# Varying a minibinder against a nucleotidyltransferase domain protein

Target sequence: MTEIIKNSIRKITSLCEKLKVEKLWIFGSATNSSFSADSDVDFLVSFENLKPEDYAENYFLLAENLEEILGRDVDLVTVNSLSNPYFIQSVEESKTLIYDRHNQEILI

Starting binder sequence: QPNLTAEEGQEIWNNLFLMMQIPALIYKYGKEIEEAIDMVIADAERRGLTGSTVYKRAKRFQKVFKKFAPQ

Predicted structure:
Amino acid sequence: MTEIIKNSIRKITSLCEKLKVEKLWIFGSATNSSFSADSDVDFLVSFENLKPEDYAENYFLLAENLEEILGRDVDLVTVNSLSNPYFIQSVEESKTLIYDRHNQEILI
Amino acid sequence: QPNLTAEEGQEIWNNLFLMMQIPALIYKYGKEIEEAIDMVIADAERRGLTGSTVYKRAKRFQKVFKKFAPQ
């Protein structure tokens, strides 16, 4: 992982705080050094307990701002929407925690 | 269905999004959810609203849903 995430980690952290993210992970191709300039970045997110109207807005703001920060397309998946067993297995095999609101240490 | 305003489309889309945060509903109604997303997108395209927030957000989630949802 990926110089692109490391170079942007302070901006990503500030964004997560603003949008009340509990935890943010990357997974998939973004977790290895062969990550290409054309690759989408896959994120998994859990939010703090939000009012329903804020949850939808914060999801889309997070995805949109991550794309702006990283200069590439982002696929954003919520923990609450995980249902596909093949996808769950893929996520568990590669996920790397990059933000945790309960831990002030920078994780990557 | 009748033509929707941008505000009506946004409300429908927000409700669909909240439903999609419940795995039991995705598992049981995944095909119907995918069809509803496609309908929101098609309606926006038919009316020339492809620059709208609702269209852009529906397209984003359509990509994620088709890639990672069951079926």

The target is a polymerase beta nucleotidyltransferase domain-containing protein from the Bacteroidota/Chlorobiota group. Its site combines a largely nonpolar helical face (Tyr55, Ala56, Tyr59, Phe60), a strand (Val74 to Thr78), a stretch from Asn80 to Phe87, and several acidic residues (Asp40, Asp42, Glu64, Glu67, Asp75). The 71-residue binder meets it mainly with helices 1 and 3.

All structures and changes in binding described here are computed, and none has been confirmed by measurement. Each candidate is built on and compared with the baseline, the best design so far.

## 1. Trp13Phe+Arg57Tyr

Problem: Binder Trp13, in helix 1, makes no lasting target contact. Binder Arg57, in helix 3, forms salt bridges with target Glu57 and Glu64 and rests on Phe60. How does Trp13Phe+Arg57Tyr fare?

Solution: Computed binding goes down, and the starting design remains the baseline. The candidate cannot be placed reliably on the target. Losing arginine's charge is a plausible cause, but this pair cannot separate the two substitutions.

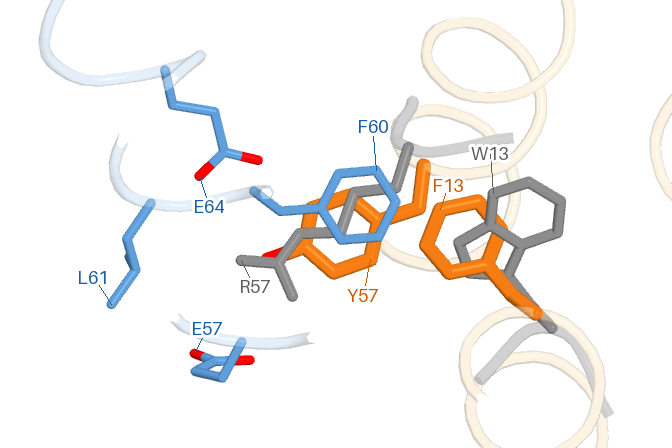
Trp13Phe+Arg57Tyr is overlaid on the baseline pose, with old side chains gray, new ones orange, and target Glu57, Phe60, Leu61 and Glu64 blue. In every panel, a dashed line is a polar contact in that particular model; a bond that most other predictions lack is treated as absent in the text.

## 2. Arg57Tyr

Problem: What does Arg57Tyr do alone, replacing the side chain that pairs with target Glu57 and Glu64?

Solution: It is disfavored by the calculation, again with an uncertain pose. Neutral tyrosine cannot form salt bridges, and its rigid ring may fit poorly beside target Phe60.

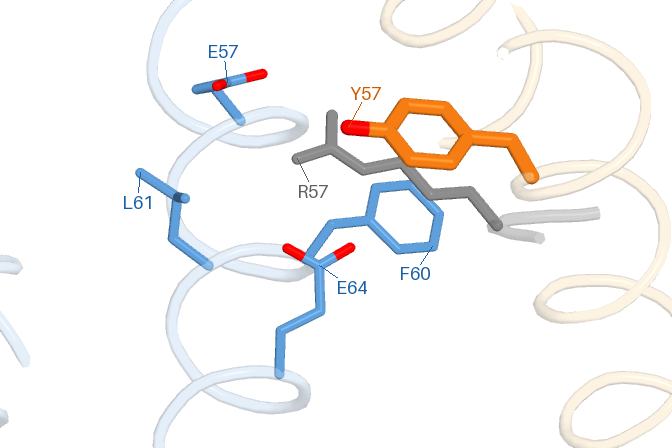
Arg57Tyr is overlaid on the baseline pose near target Glu57, Phe60, Leu61 and Glu64.

## 3. Met20His+Gln21Ile

Problem: In binder helix 1, Met20 grazes target Ser81, while Gln21 packs against and hydrogen-bonds to target Tyr55 and Thr78. What follows from Met20His+Gln21Ile?

Solution: The candidate is predicted to bind worse and is dropped. No dependable pose emerges. Isoleucine cannot make glutamine's side-chain hydrogen bonds, which may matter, although the histidine could also contribute.

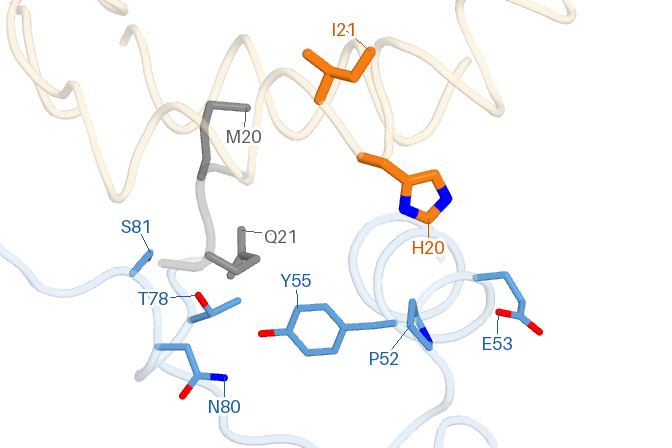
Met20His+Gln21Ile is overlaid on the baseline pose near target Tyr55, Thr78, Asn80 and Ser81.

## 4. Lys63Arg+Phe68Val

Problem: In binder helix 3, Lys63 forms salt bridges with target Asp40 and Asp75, and Phe68 lies against target Val77 and Phe87. How does Lys63Arg+Phe68Val compare?

Solution: It comes out far ahead in the prediction and becomes the baseline. Arg63 keeps both bridges, packs against target Asp75 and hydrogen-bonds to the backbone of target Val74, a bond that binder Arg60 loses. Val68 touches only target Phe87, which binder Lys67 now reaches too. Arginine's extra hydrogen-bond donors may help, as may relief of crowding by the smaller valine, but neither can be credited alone.

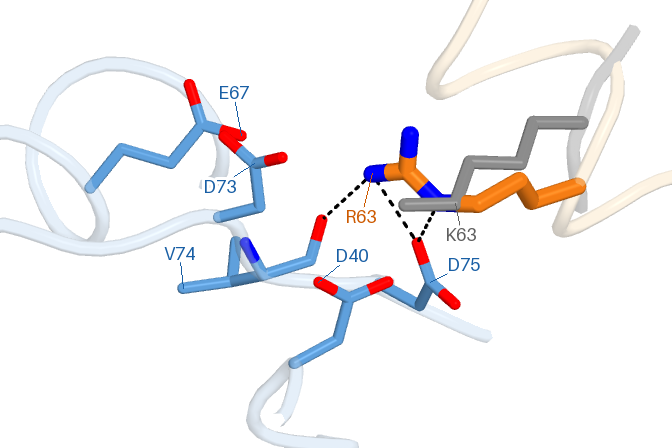
Lys63Arg is shown with target Asp40, Glu67, Asp73, Val74 and Asp75.

## 5. Phe17Ala+Tyr27Lys

Problem: Binder Phe17, in helix 1, sits among target Tyr55, Ala56, Tyr59, Phe60 and Thr78. Binder Tyr27, in helix 2, has no consistent target partner. What does Phe17Ala+Tyr27Lys do?

Solution: Computed binding goes down sharply, so the baseline stands. Ala17 reaches only target Ala56 and Phe60, and Lys27 finds no partner, though binder Ile26 gains contact with target Ser81. Losing the ring's broad packing is the likelier cause, but it is not tested separately.

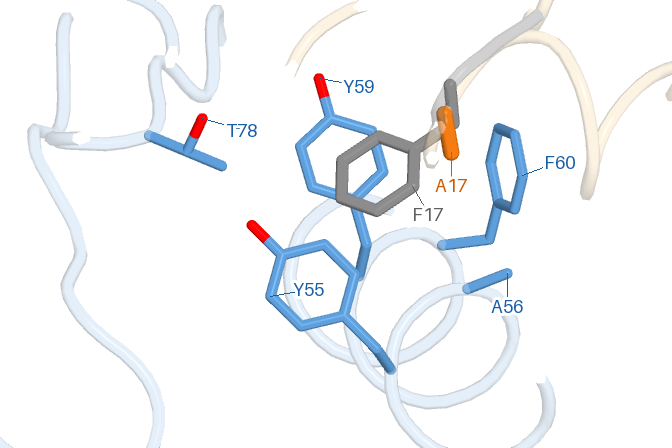
Phe17Ala is shown with target Tyr55, Ala56, Tyr59, Phe60 and Thr78.

## 6. Arg57Met+Pro70Leu

Problem: Binder Arg57 now contacts target Phe60 and Glu64, while Pro70, in the binder's tail, brushes target Asn84. Where does Arg57Met+Pro70Leu rank?

Solution: Predicted binding is about the same, and neither substitution is kept. Met57 loses the salt bridge but stays against target Phe60, and Leu70 remains marginal. A flexible chain may suffice at position 57, though tyrosine was tried on a different baseline.

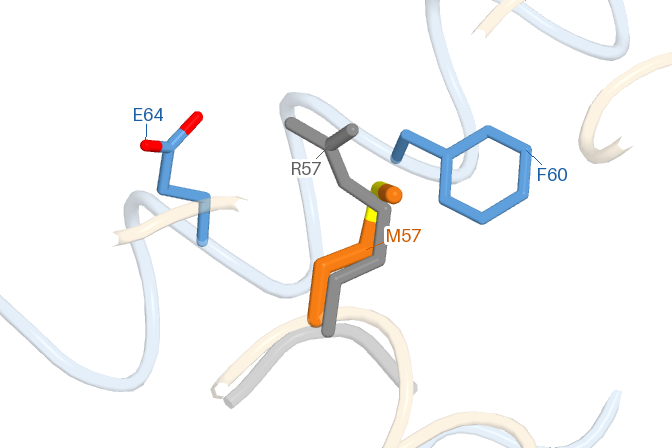
Arg57Met appears beside target Phe60 and Glu64.

## 7. Arg60Ile

Problem: Binder Arg60, in helix 3, touches target Ala63 and forms a salt bridge with Glu67. What is the effect of Arg60Ile?

Solution: The candidate comes out behind in the prediction. Ile60 packs against target Phe60, Ala63, Glu64 and Glu67, while binder Arg63 trades its bridge to target Asp40 for one to Glu67. The added packing probably fails to offset placing a nonpolar group against acidic residues.

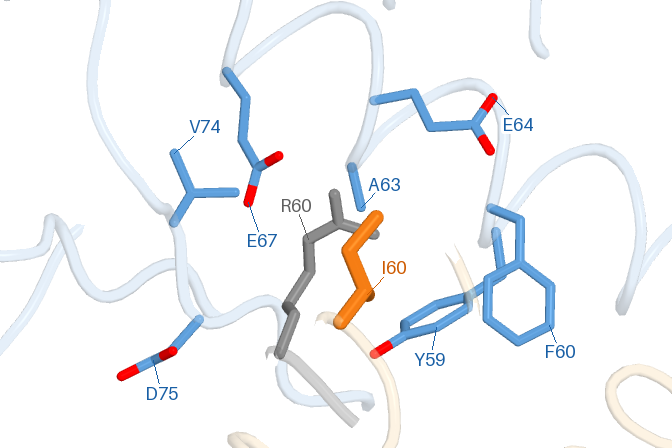
Arg60Ile is shown among target residues including Phe60, Ala63, Glu64 and Glu67.

## 8. Trp13Leu

Problem: In the current baseline, binder Trp13 leans on target Phe60. How does Trp13Leu fare?

Solution: Computed binding goes up, and this candidate becomes the baseline. Leu13 keeps that contact, and binder Ile26, Arg60 and Phe61 gain packing against target Ser81, Glu64 and Tyr59, respectively. The smaller side chain may let the helices settle more closely onto the site.

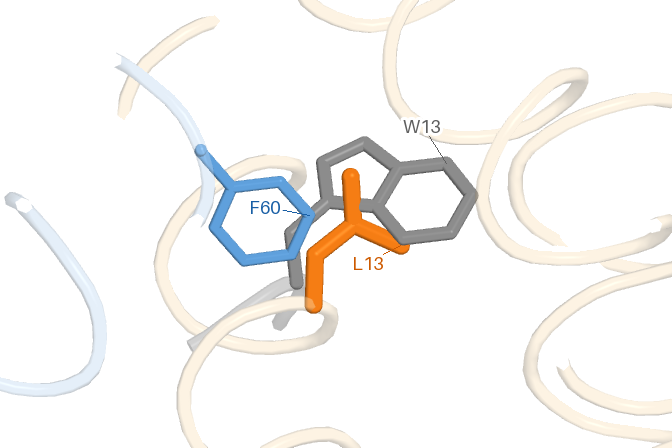
Trp13Leu appears beside target Phe60.

## 9. Asn14Tyr

Problem: Binder Asn14, in helix 1, contacts target Ala56. What does Asn14Tyr change?

Solution: The calculation finds little difference, so Asn14 stays. Tyr14 spans target Ala56, Glu57 and Phe60, but binder Val68 loses its backbone hydrogen bond to target Ser83. Gains and losses may cancel.

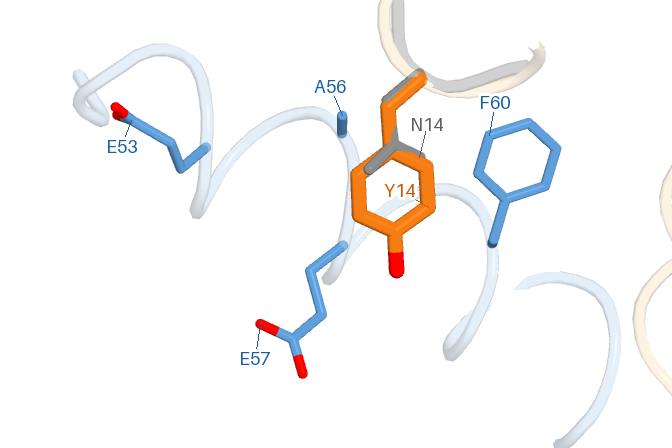
Asn14Tyr is shown with target Glu53, Ala56, Glu57 and Phe60.

## 10. Phe17Ile+Val64Phe

Problem: Binder Phe17 covers the target's helical face and Thr78. Binder Val64, in helix 3, lies along target Asp75, Leu76 and Val77. How does Phe17Ile+Val64Phe compare?

Solution: It is roughly level in the prediction and is not adopted. Ile17 keeps the helical face but loses target Thr78, while Phe64 reaches target Tyr59, Leu76, Val77, Thr78 and Ser81. Binder Gln21 loses its hydrogen bonds, perhaps offsetting the new packing.

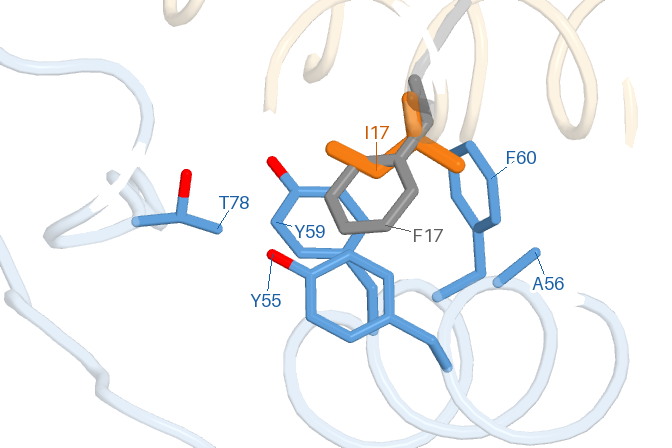
Phe17Ile is shown with target Tyr55, Ala56, Tyr59, Phe60 and Thr78.

## 11. Arg63Asn

Problem: Binder Arg63 now pairs with target Asp75 and hydrogen-bonds to the Val74 backbone. What happens with Arg63Asn?

Solution: Computed binding hardly moves, and the baseline is retained. Asn63 only grazes target Asp75, so the contacts do not explain this tolerance. Arginine's bonds appear dispensable in this baseline.

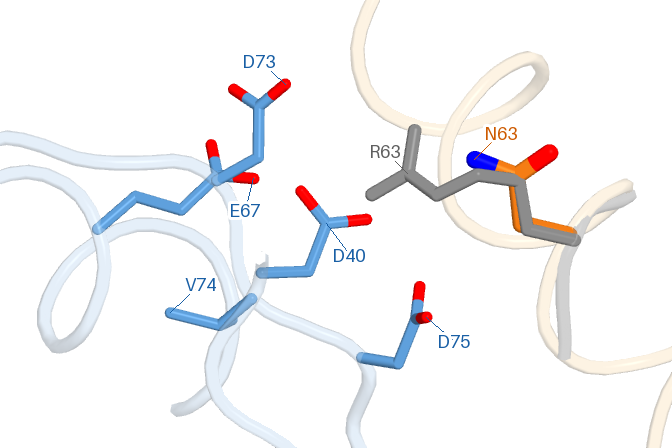
Arg63Asn is shown with target Asp40, Glu67, Asp73, Val74 and Asp75.

## 12. Glu45Lys

Problem: Binder Glu45, in helix 2, has no regular contact with the target. What does the charge reversal Glu45Lys do?

Solution: Predicted binding is essentially unchanged, and Glu45 stays. Lys45 also makes no lasting contact, probably sitting too far away for its charge to matter.

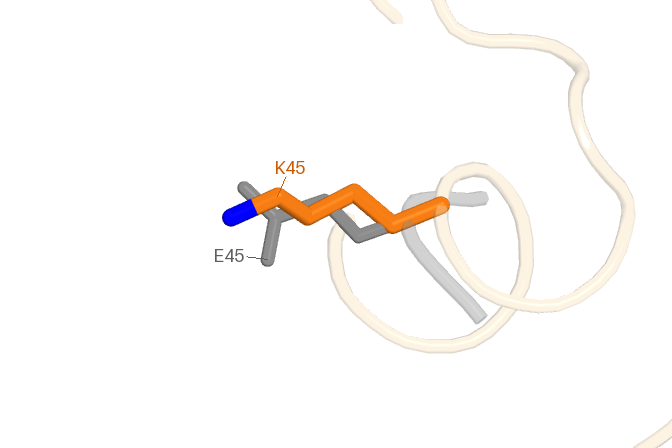
Glu45Lys is shown with no target residue close enough to draw.

## 13. Val64Met

Problem: Binder Val64 rests on target Asp75, Leu76 and Val77. How does Val64Met fare?

Solution: The calculation has no clear preference, so valine remains. Met64 touches only target Val77, while binder Lys67 adds packing against target Asp75, which may compensate.

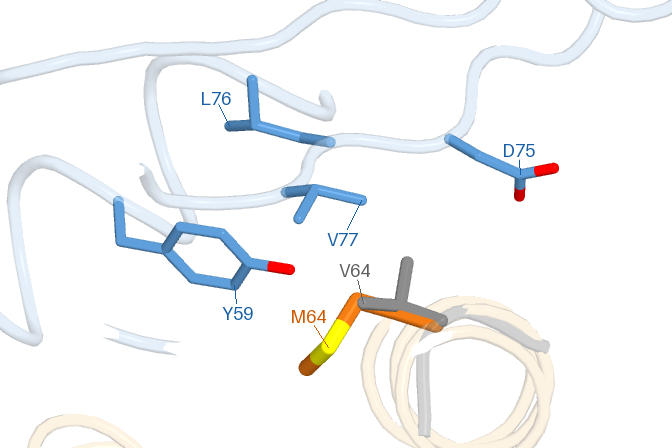
Val64Met appears with target Tyr59, Asp75, Leu76 and Val77.

## 14. Val68Ser

Problem: Binder Val68 touches target Phe87 and makes a backbone hydrogen bond to Ser83. What follows from Val68Ser?

Solution: Computed binding holds about steady, leaving the baseline in place. Ser68 keeps the contact with target Phe87 without the hydrogen bond. Small size may count for more here than nonpolar character.

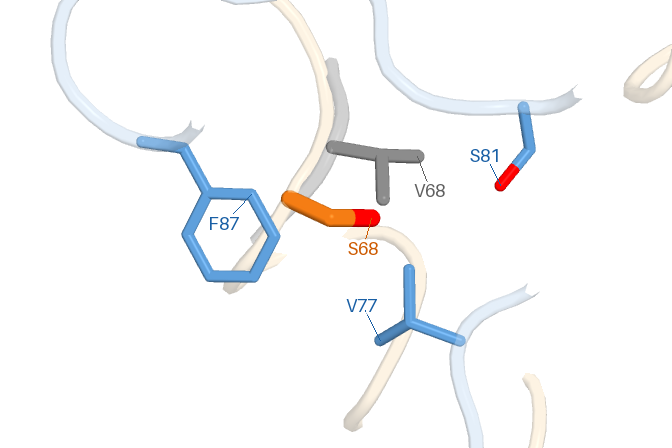
Val68Ser is shown with target Val77, Ser81 and Phe87.

## 15. Lys67Arg

Problem: Binder Lys67, in helix 3, forms salt bridges with target Asp42 and Asp75 and lies against Phe87. Where does Lys67Arg rank?

Solution: It is predicted to bind about as well and is not carried forward. Arg67 keeps the same partners, suggesting that either positive side chain serves.

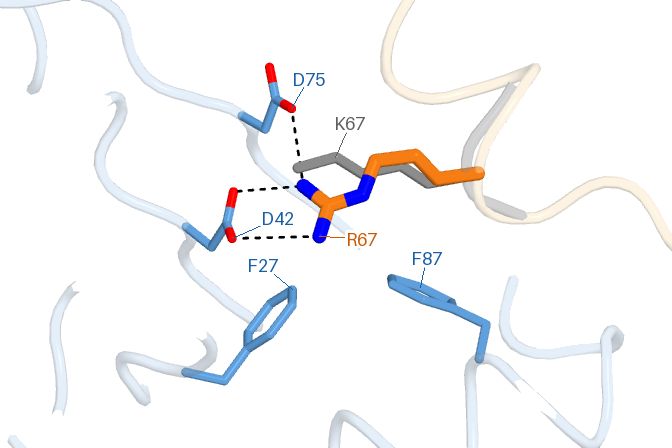
Lys67Arg is shown with target Phe27, Asp42, Asp75 and Phe87.

## 16. Lys67Glu

Problem: What does Lys67Glu do at this same position, where lysine meets target Asp42, Asp75 and Phe87?

Solution: It is strongly disfavored by the calculation, and no trustworthy pose is found. Glutamate probably replaces attraction to the target's aspartates with repulsion.

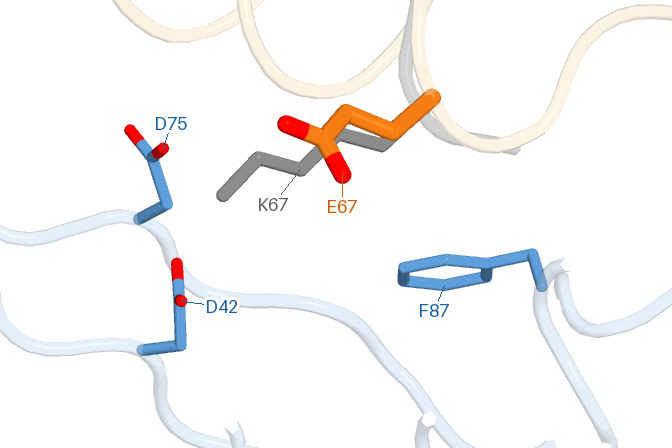
Lys67Glu is overlaid on the baseline pose near target Asp42, Asp75 and Phe87.

## The resulting design

Candidate 8 is the overall best. It carries Trp13Leu+Lys63Arg+Phe68Val, has a confidently modelled interface and is predicted to bind far better than the start.

Final binder sequence: QPNLTAEEGQEILNNLFLMMQIPALIYKYGKEIEEAIDMVIADAERRGLTGSTVYKRAKRFQRVFKKVAPQ

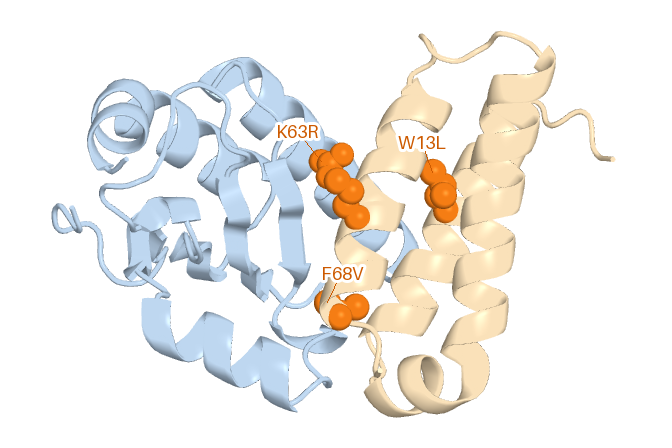
The whole final complex is shown with the target pale blue, the binder pale orange and the side chains that differ from the start as orange spheres.

## What this target wants

The predictions favor positive charge at binder position 67, facing target Asp42 and Asp75, and arginine at 60, facing target Glu67. Charge seems less important at binder positions 57 and 63.

Against the target's helical face, they favor leucine over tryptophan at binder position 13. Paired substitutions also point to a bulky nonpolar residue at 17. Arginine at 63 and valine at 68 are strongly favored together, although each tolerates a small polar replacement. Position 64 accepts varied nonpolar side chains, and added bulk at 14 brings no predicted gain.

The predictions argue most clearly against negative charge at binder position 67. They also disfavor isoleucine at 60, tyrosine at 57, and the pairs Phe17Ala+Tyr27Lys and Met20His+Gln21Ile.